User: My target is a DUF952 domain-containing protein from Chloroflexota: MGIILHITSQATWEAARAAGSYQADTLATEGFIHCSTPTQVIGVANGRFRGQTGLTLLCIEETRVRAAVRYEDCDETGQQFPHIYGPLNLDAVTQALPFPPQADGTFALPPLVPSQRGDEAA

My starting design is a nanobody: EVQLLESGGGLVQAGDSLRLSCAASGRTIRFYTMGWFRQAPGKEREFVAAITSGVGRTYYADSVKGRFTISRDNAKNTVYLQMNSLKPEDTAIYYCAALLYAESSTIRVADAYDYWGQGTQVTVSS

The predicted pose of the binder on its target:
């Protein structure tokens, strides 16, 4: 377990910081927050967010998430995507990175800080 | 690919009831929001109803609220639209559609839906 990623708008993230927790709109509509692993996120970004500005990439330490995290194959491609089944506690978010599209509308993964779990004293 | 096939359309009289079915194949619809849209001749496609994955929250257009009921049966990979108290204004081709990642801003928006059926005709005579 390590870093999982969530794409949201900067406006939504700022509102979550003021409120003290993050609740993606899909938490209300579907009951969970959609996340991606680092190897999955660019495919999701290019498929769902192409050309969109004002986005923020949340880097989430999975072991700090208080709600249940389930890995689910929601499109039957064999890929398991992390879903957070509840509000996201902000102390699980280790980075909030600007996530602008490239000139062609696609996205590149910004430099991520590696998970602190592997580097921390026990 | 999700393939969607609508059935249950037909010609009915005003005040009658009709039940549409949308059978899905290729993939389970368990994680998809399922929607019904309709298009009358000379009009744009309009939202009718949707039911989300997970919690199963339902959404209805104001014109059908109280008369139409959307439901889903994930074990049968099927979504239903029960249409009661039908009016001539309900005459349209009814389309089933599937959406992954259903946000409040996308649920009622046809262009947000990823997969579409071929449609089934509903005609309500006065």
């Amino acid at each position: 377990m390590g870093i999982i990623l969530h794409i949201t708008s900067q406006a939504t993230w700022e509102a979550a910081r003021a409120a003290g927790s993050y609740q993606a709109d899909t938490l209300a509509t579907e009951g969970f927050i959609h996340c991606s692993t680092p190897t999955q996120v660019i495919g999701v970004a290019n498929g769902r967010f192409r050309g969109q500005t004002g986005l923020t990439l949340l880097c989430i330490e999975e072991t700090r998430v208080r709600a249940a995290v389930r890995y689910e194959d929601c499109d039957e491609t064999g890929q398991q995507f992390p879903h957070i089944y509840g509000p996201l506690n902000l102390d699980a978010v280790t980075q909030a990175l600007p996530f602008p599209p490239q000139a062609d509308g696609t996205f590149a993964l910004p430099p991520l800080v590696p998970s602190q779990r592997g580097d921390e004293a026990a | 690919e999700v393939q969607l096939l609508e059935s249950g359309g037909g010609l009915v009289q005003a005040g009658d009831s009709l039940r549409l079915s949308c059978a899905a194949s290729g993939r389970t619809i368990r994680f998809y929001t399922m929607g019904w849209f309709r298009q009358a001749p000379g009009k744009e496609r309009e939202f009718v109803a949707a039911i989300t994955s997970g919690v199963g929250r339902t959404y209805y257009a104001d014109s059908v609220k109280g008369r139409f009921t959307i439901s889903r049966d994930n074990a049968k990979n099927t979504v239903y639209l029960q249409m009661n108290s039908l009016k001539p204004e309900d005459t349209a081709i009814y389309y089933c559609a599937a959406l992954l990642y259903a946000e409040s801003s996308t649920i009622r928006v046809a262009d947000a839906y990823d997969y579409w059926g071929q449609g089934t005709q509903v005609t309500v005579s006065s």

How does it sit on the target?

Expert: All structures and binding outcomes here are computed rather than measured. Numbering runs sequentially along each chain, without an antibody scheme.

In CDR1, Arg27, Thr28 and Phe31 meet the target's acidic stretch from Glu72 to Glu76. In CDR2, Thr52, Val55 and Arg57 hydrogen-bond to the target backbone from Ala28 to Glu30. CDR3 contacts target Asp25, Thr29 and Glu30, and rests its Tyr101 against target His34 and Arg48.

User: Give me a call on Phe31 to Leu, Leu100 to Val and Ser104 to Asp: keep, cut, or indifferent?

Expert: Cut; predicted binding worsens. Binder Ser104 hydrogen-bonds to target Asp25, so an aspartate there may be repelled, though the variant cannot be placed reliably. The parent, meaning the best design so far, remains the start.

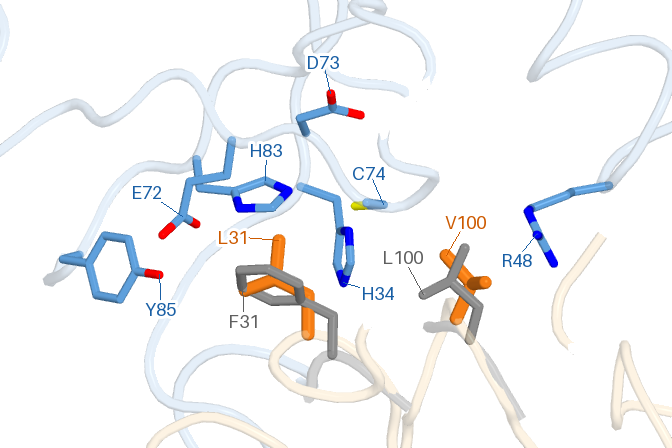
Phe31 to Leu and Leu100 to Val near target Arg48, Glu72 and Cys74, with old side chains gray, new ones orange and target residues blue. Each close-up shows one of several predicted models, with close polar atoms joined by dashes; a bond that most other predictions lack is treated as absent in the text.

User: Do Arg30 to Lys, Phe31 to His and Glu103 to Phe make a weaker binder?

Expert: Yes, a weaker one is predicted. Its placement is uncertain, but polar histidine may replace Phe31 poorly against target Glu72 and Cys74.

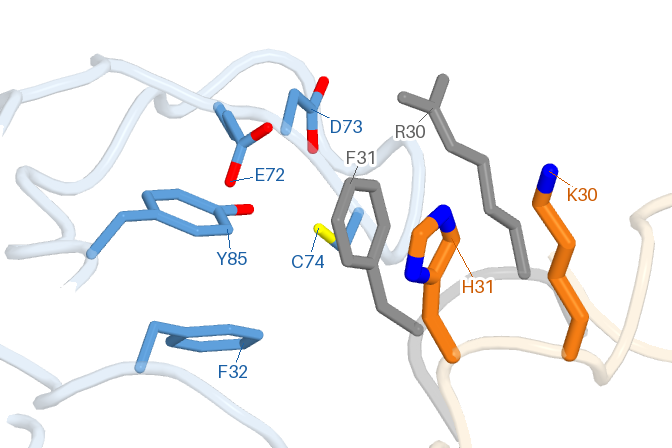
Phe31 to His and Arg30 to Lys near target Phe32, Glu72 and Cys74.

User: What's the likely effect of Thr28 to Arg with Arg57 to Tyr?

Expert: A large predicted loss, with no dependable structure. In the parent, Thr28 lies against target Glu76 and Arg57 bonds to the backbone of target Ala28, a bond tyrosine may not reproduce.

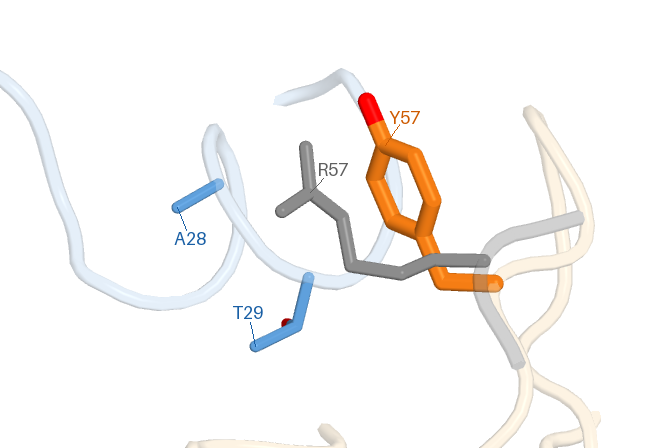
Arg57 to Tyr near target Ala28 and Thr29.

User: Do Val55 to Arg and Arg57 to Ile undermine what the parent does well?

Expert: Yes, they undermine predicted binding. The new contacts are unclear, but isoleucine's side chain cannot hydrogen-bond to target Ala28, and arginine may be too long for Val55's place against target Glu30.

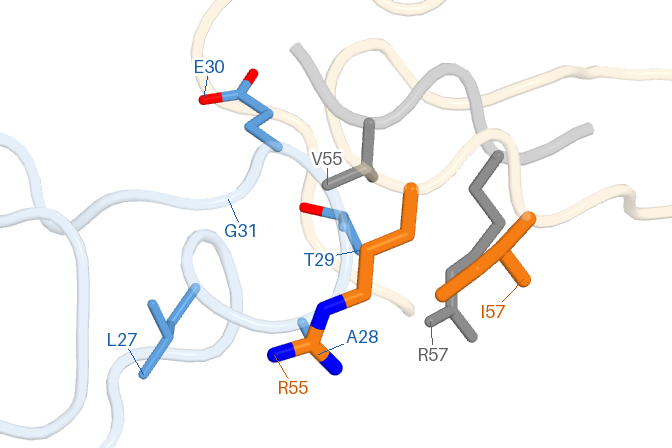
Val55 to Arg and Arg57 to Ile near target Ala28, Thr29 and Glu30.

User: Keep, cut, or indifferent on Val55 to Thr with Ala102 to Asn?

Expert: Cut; computed binding worsens sharply, and the fit is unresolved. Both original side chains are small, nonpolar and pressed against target Glu30. Added polarity or bulk could disturb the backbone hydrogen bonds there.

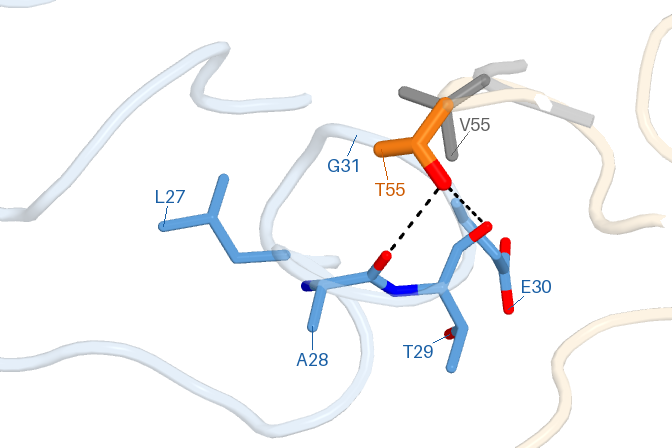
Val55 to Thr near target Thr29 and Glu30.

User: Is the binder weaker with Gly54 to Arg and Tyr101 to Trp?

Expert: Yes, it is modelled as weaker. Gly54 only grazes target Glu30, while Tyr101 fits against target His34 and Arg48. Tryptophan may be too broad there, though no trustworthy structure shows it.

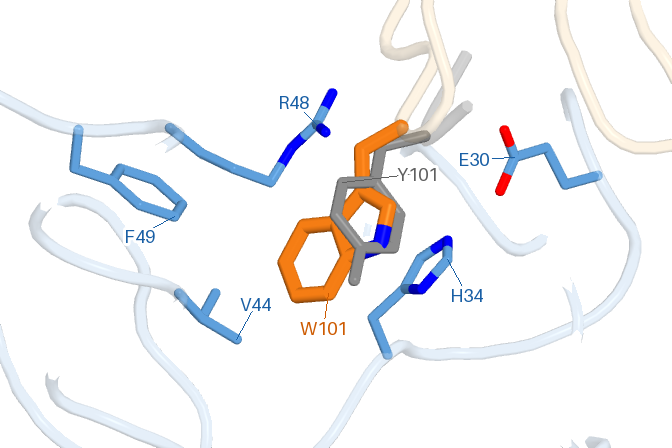
Tyr101 to Trp near target His34, Arg48 and Phe49.

User: What should I expect from Glu103 to Pro with Ala112 to Trp?

Expert: A predicted gain in binding, so this variant becomes the parent. Within CDR3, Pro103 keeps the contact with target Asp25 and adds Thr26. Trp112 brushes target Arg48 and Gln52, where alanine makes no lasting contact, and binder Tyr101 now also reaches target Thr26 and Phe49. Proline removes a negative charge beside Asp25 and may stiffen the loop, but neither swap is tested alone.

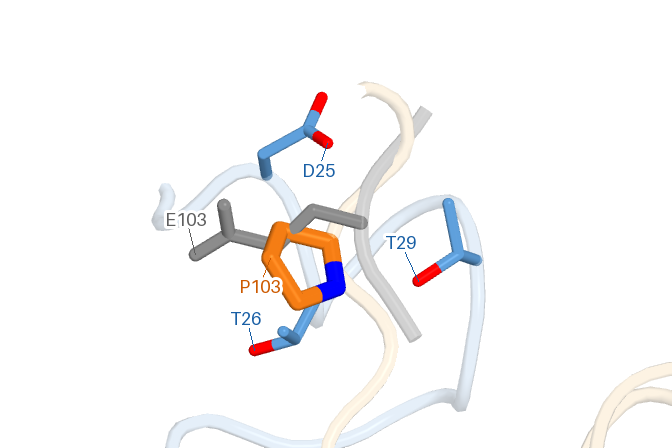
Glu103 to Pro near target Asp25, Thr26 and Thr29.

User: Do Phe31 to His and Leu100 to Arg undermine this parent?

Expert: Yes, predicted binding falls. Arg100 keeps the contact leucine now has with target Cys74 and adds salt bridges to target Glu30 and Asp75. However, His31 loses target Glu72, Val55 no longer nestles against Glu30, and Tyr101 loses target Phe49. The new charge pairs apparently do not repay the lost packing.

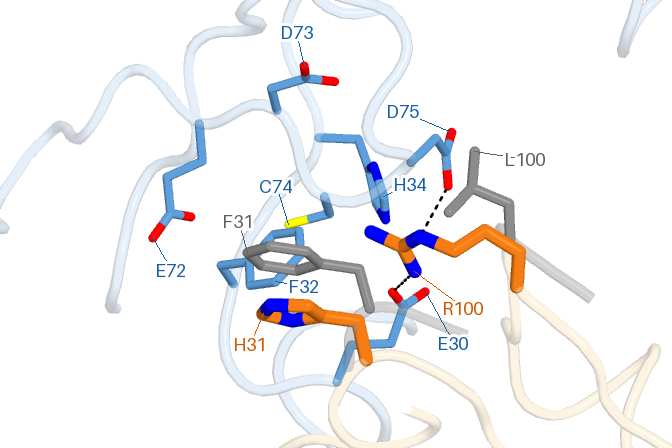
Leu100 to Arg and Phe31 to His near target Glu30, Cys74 and Asp75.

User: Your call on Tyr32 to Gly, Val55 to Lys and Tyr59 to Ser?

Expert: Cut; expected binding is far worse, with no settled arrangement. Two lightly contacting binder rings disappear, which may loosen their loops, and lysine may fit against target Glu30 less neatly than valine despite its favorable charge.

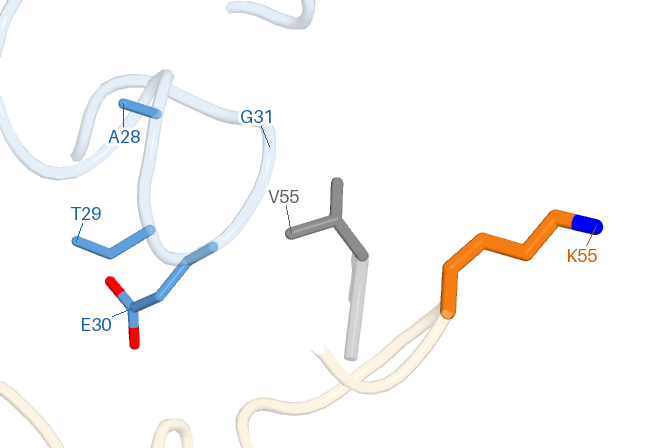
Val55 to Lys, overlaid on the parent's pose, near target Thr29 and Glu30.

User: Would Tyr59 to Ser with Ala102 to Ser weaken the binder?

Expert: Yes, greatly, by prediction. Binder Tyr59 only skims target Thr29, whereas Ala102 bonds through its backbone to target Thr29 and Glu30. Even an extra hydroxyl may crowd that spot, though the variant's geometry is uncertain.

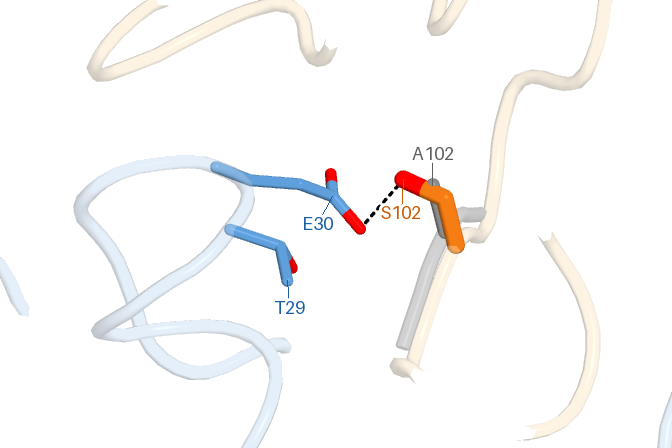
Ala102 to Ser near target Thr29 and Glu30.

User: What's the likely effect of Phe31 to Gly, Thr52 to Lys and Ser105 to Tyr?

Expert: A large loss in computed binding, without a reliable placement. Glycine removes the ring that meets target Glu72 and Cys74, and lysine probably cannot copy Thr52's short hydrogen bond to target Thr29. Tyrosine also adds bulk near target Asp25.

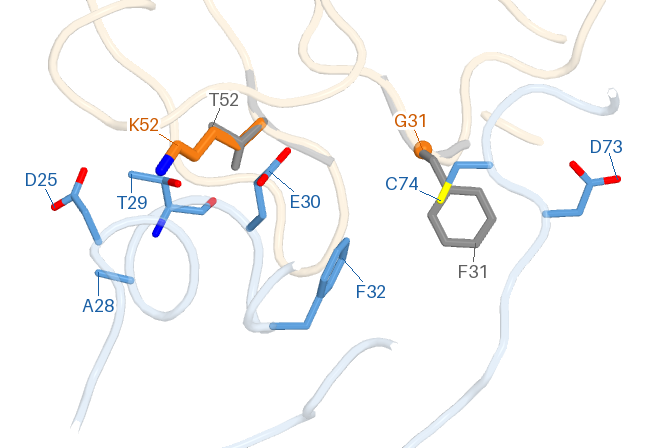
Thr52 to Lys and Phe31 to Gly, overlaid on the parent's pose, near target Thr29 and Cys74.

User: Do Val55 to Ile and Tyr101 to Leu undercut the parent?

Expert: Yes, modelled binding drops. Ile55 keeps valine's contacts and adds target Thr29, and binder Phe31 gains target His83. But where Tyr101 meets target Thr26, His34, Arg48 and Phe49, leucine retains only His34. Losing the ring's reach plausibly outweighs the gains.

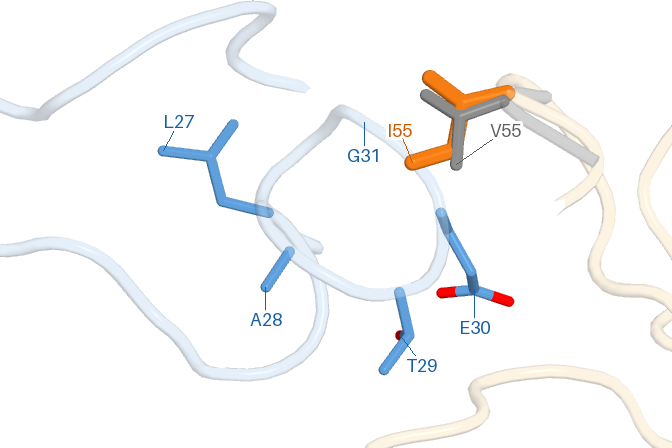
Val55 to Ile near target Thr29 and Glu30.

User: Give me a call on Thr28 to Ser, Phe31 to Leu and Ser104 to Ala.

Expert: Keep; predicted binding improves, and this is the new parent. Leu31 holds target Glu72 and Cys74 and adds a hydrophobic contact with target Phe32. Ser28 lets go of target Glu76, while Ala104 gives up the side-chain bond to target Asp25 but keeps the backbone one. Binder Arg27 gains a salt bridge to target Asp73, although binder Glu1 comes near the like-charged Glu76.

Leu31 also appears in the first variant, so its accompanying swaps or the parent it enters seem to matter.

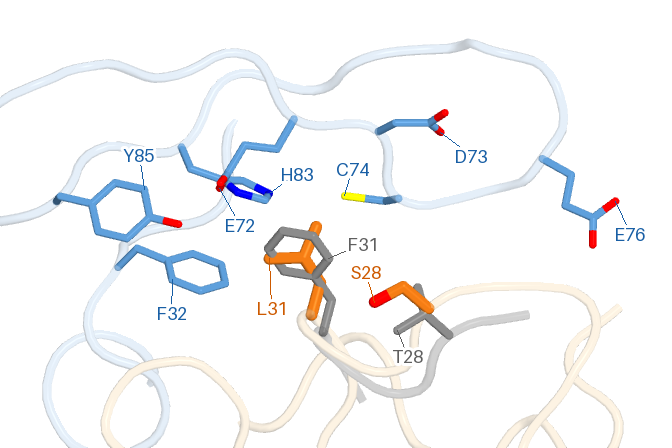
Phe31 to Leu and Thr28 to Ser near target Phe32, Glu72, Cys74 and Glu76.

User: Do Tyr32 to Phe and Ile107 to Asn make it weaker?

Expert: Yes, far weaker in the predictions, with its position unresolved. In this parent, Tyr32 hydrogen-bonds to the backbone of target Cys74, and phenylalanine lacks the necessary hydroxyl. Asparagine may also spoil Ile107's nonpolar contact with target Thr29.

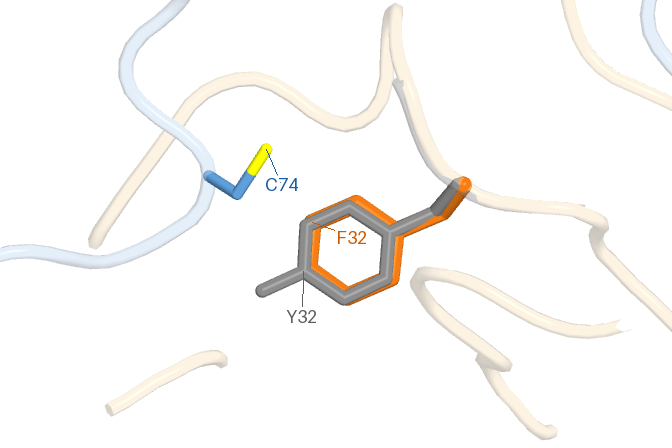
Tyr32 to Phe, overlaid on the parent's pose, near target Cys74.

User: What's the likely effect of Gly54 to Ile with Leu100 to Gln?

Expert: A gain in predicted binding, and both swaps carry forward. Where glycine hardly reaches target Glu30, Ile54 forms a backbone hydrogen bond with it and lies against target Phe32 and Tyr85, rings that suit a hydrophobic side chain. Gln100 trades leucine's packing against target Cys74 for a bond to its backbone. Binder Val55 gains target Thr29, while binder Ser53 loses its bond to Glu30. Either swap could drive the improvement.

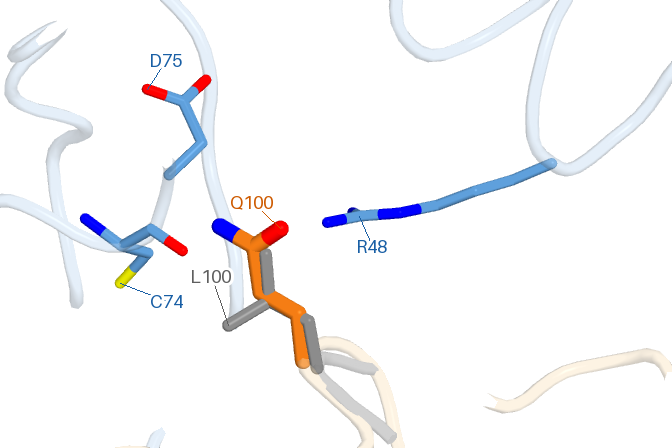
Leu100 to Gln near target Arg48, Cys74 and Asp75.

User: Do Arg30 to Pro and Tyr101 to Arg undermine the parent?

Expert: Yes, predicted binding suffers badly, and no clear complex emerges. Proline cannot keep Arg30's current salt bridge to target Glu72, and Arg101 would replace a well-seated ring with a positive charge beside target Arg48.

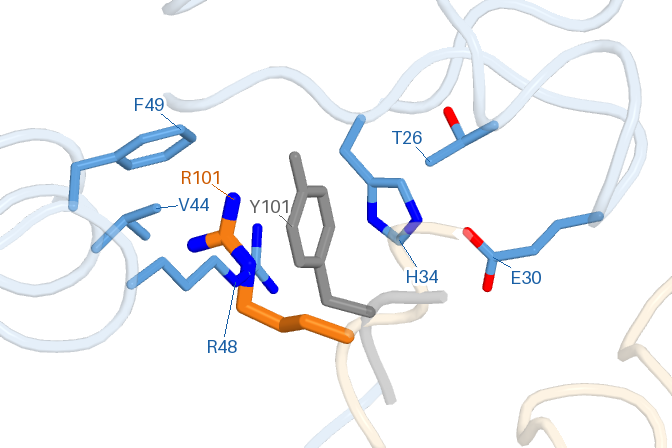
Tyr101 to Arg, overlaid on the parent's pose, near target Thr26, His34 and Arg48.

User: Keep, cut, or indifferent on Tyr32 to Asp with Tyr59 to Asn?

Expert: Cut; computed binding worsens steeply. Both binder tyrosines only graze the target in this parent, and the variant has no firm placement, so contacts do not explain the drop. Repulsion from target Asp75 is one possibility.

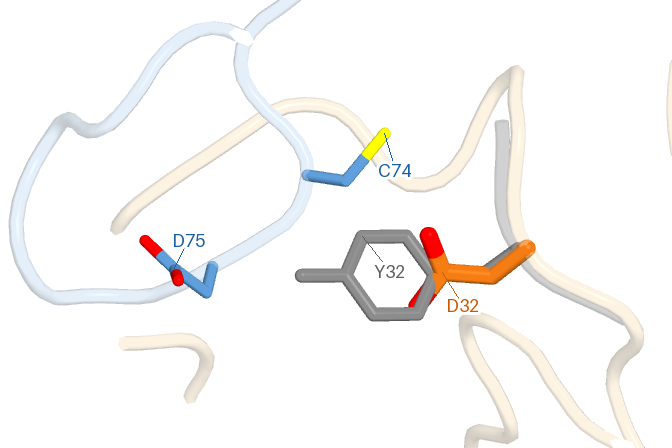
Tyr32 to Asp, overlaid on the parent's pose, near target Cys74 and Asp75.

User: Is the binder weaker with Thr52 to His, Ile54 to Tyr and Tyr115 to His?

Expert: Yes, it is expected to be much weaker. The new contacts are unknown, but rings may not fit where Thr52 meets target Thr29 and Ile54 meets target Phe32 and Tyr85. Binder Tyr115 has only a glancing contact with target Glu76.

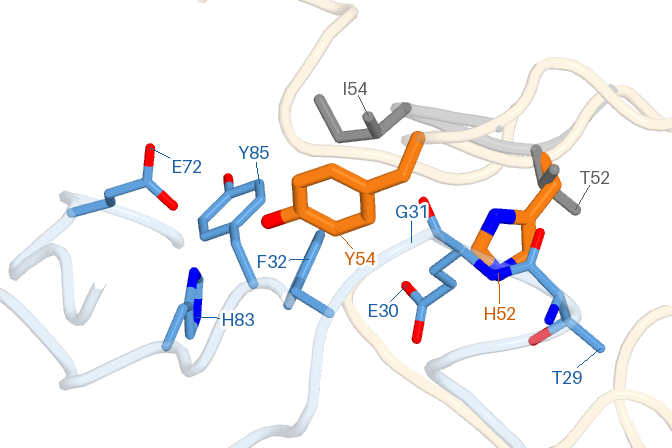
Ile54 to Tyr and Thr52 to His near target Thr29, Phe32 and Tyr85.

User: Which design comes out best?

Expert: The best is the current parent: EVQLLESGGGLVQAGDSLRLSCAASGRSIRLYTMGWFRQAPGKEREFVAAITSIVGRTYYADSVKGRFTISRDNAKNTVYLQMNSLKPEDTAIYYCAALQYAPASTIRVADWYDYWGQGTQVTVSS

It carries Thr28 to Ser, Phe31 to Leu, Gly54 to Ile, Leu100 to Gln, Glu103 to Pro, Ser104 to Ala and Ala112 to Trp. Its predicted binding is far better than the start's, with moderate confidence in the interface.

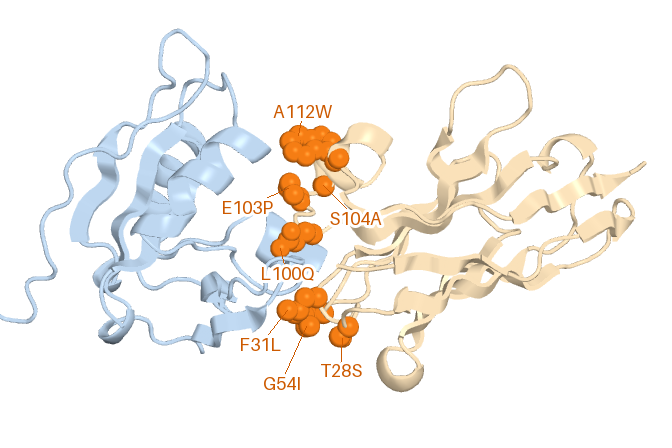
The whole final complex, with the target pale blue, the binder pale orange and side chains that differ from the start as orange spheres.

User: What does this target want from a binder?

Expert: The predictions favor compact residues along target Asp25 to Glu30. Binder Thr52, Val55, Ala102 and Ala104 supply hydrogen bonds, all involving backbone atoms, while Pro103 and Ile107 add nonpolar contact. They also favor aliphatic Leu31 and Ile54 against target Phe32, the Tyr101 ring across target Thr26, His34 and Arg48, and Trp112 beside that arginine. Along target Glu72 to Asp75, binder Arg27 and Arg30 provide salt bridges, and neutral Gln100 bonds to the backbone.

Because swaps always come in groups, lessons about single positions are inferences. Still, the predictions favor avoiding acidic side chains facing target Asp25, larger or more polar ones at binder positions 52, 55 and 102, and replacement of binder Tyr32, Arg57, Tyr59 or Tyr101.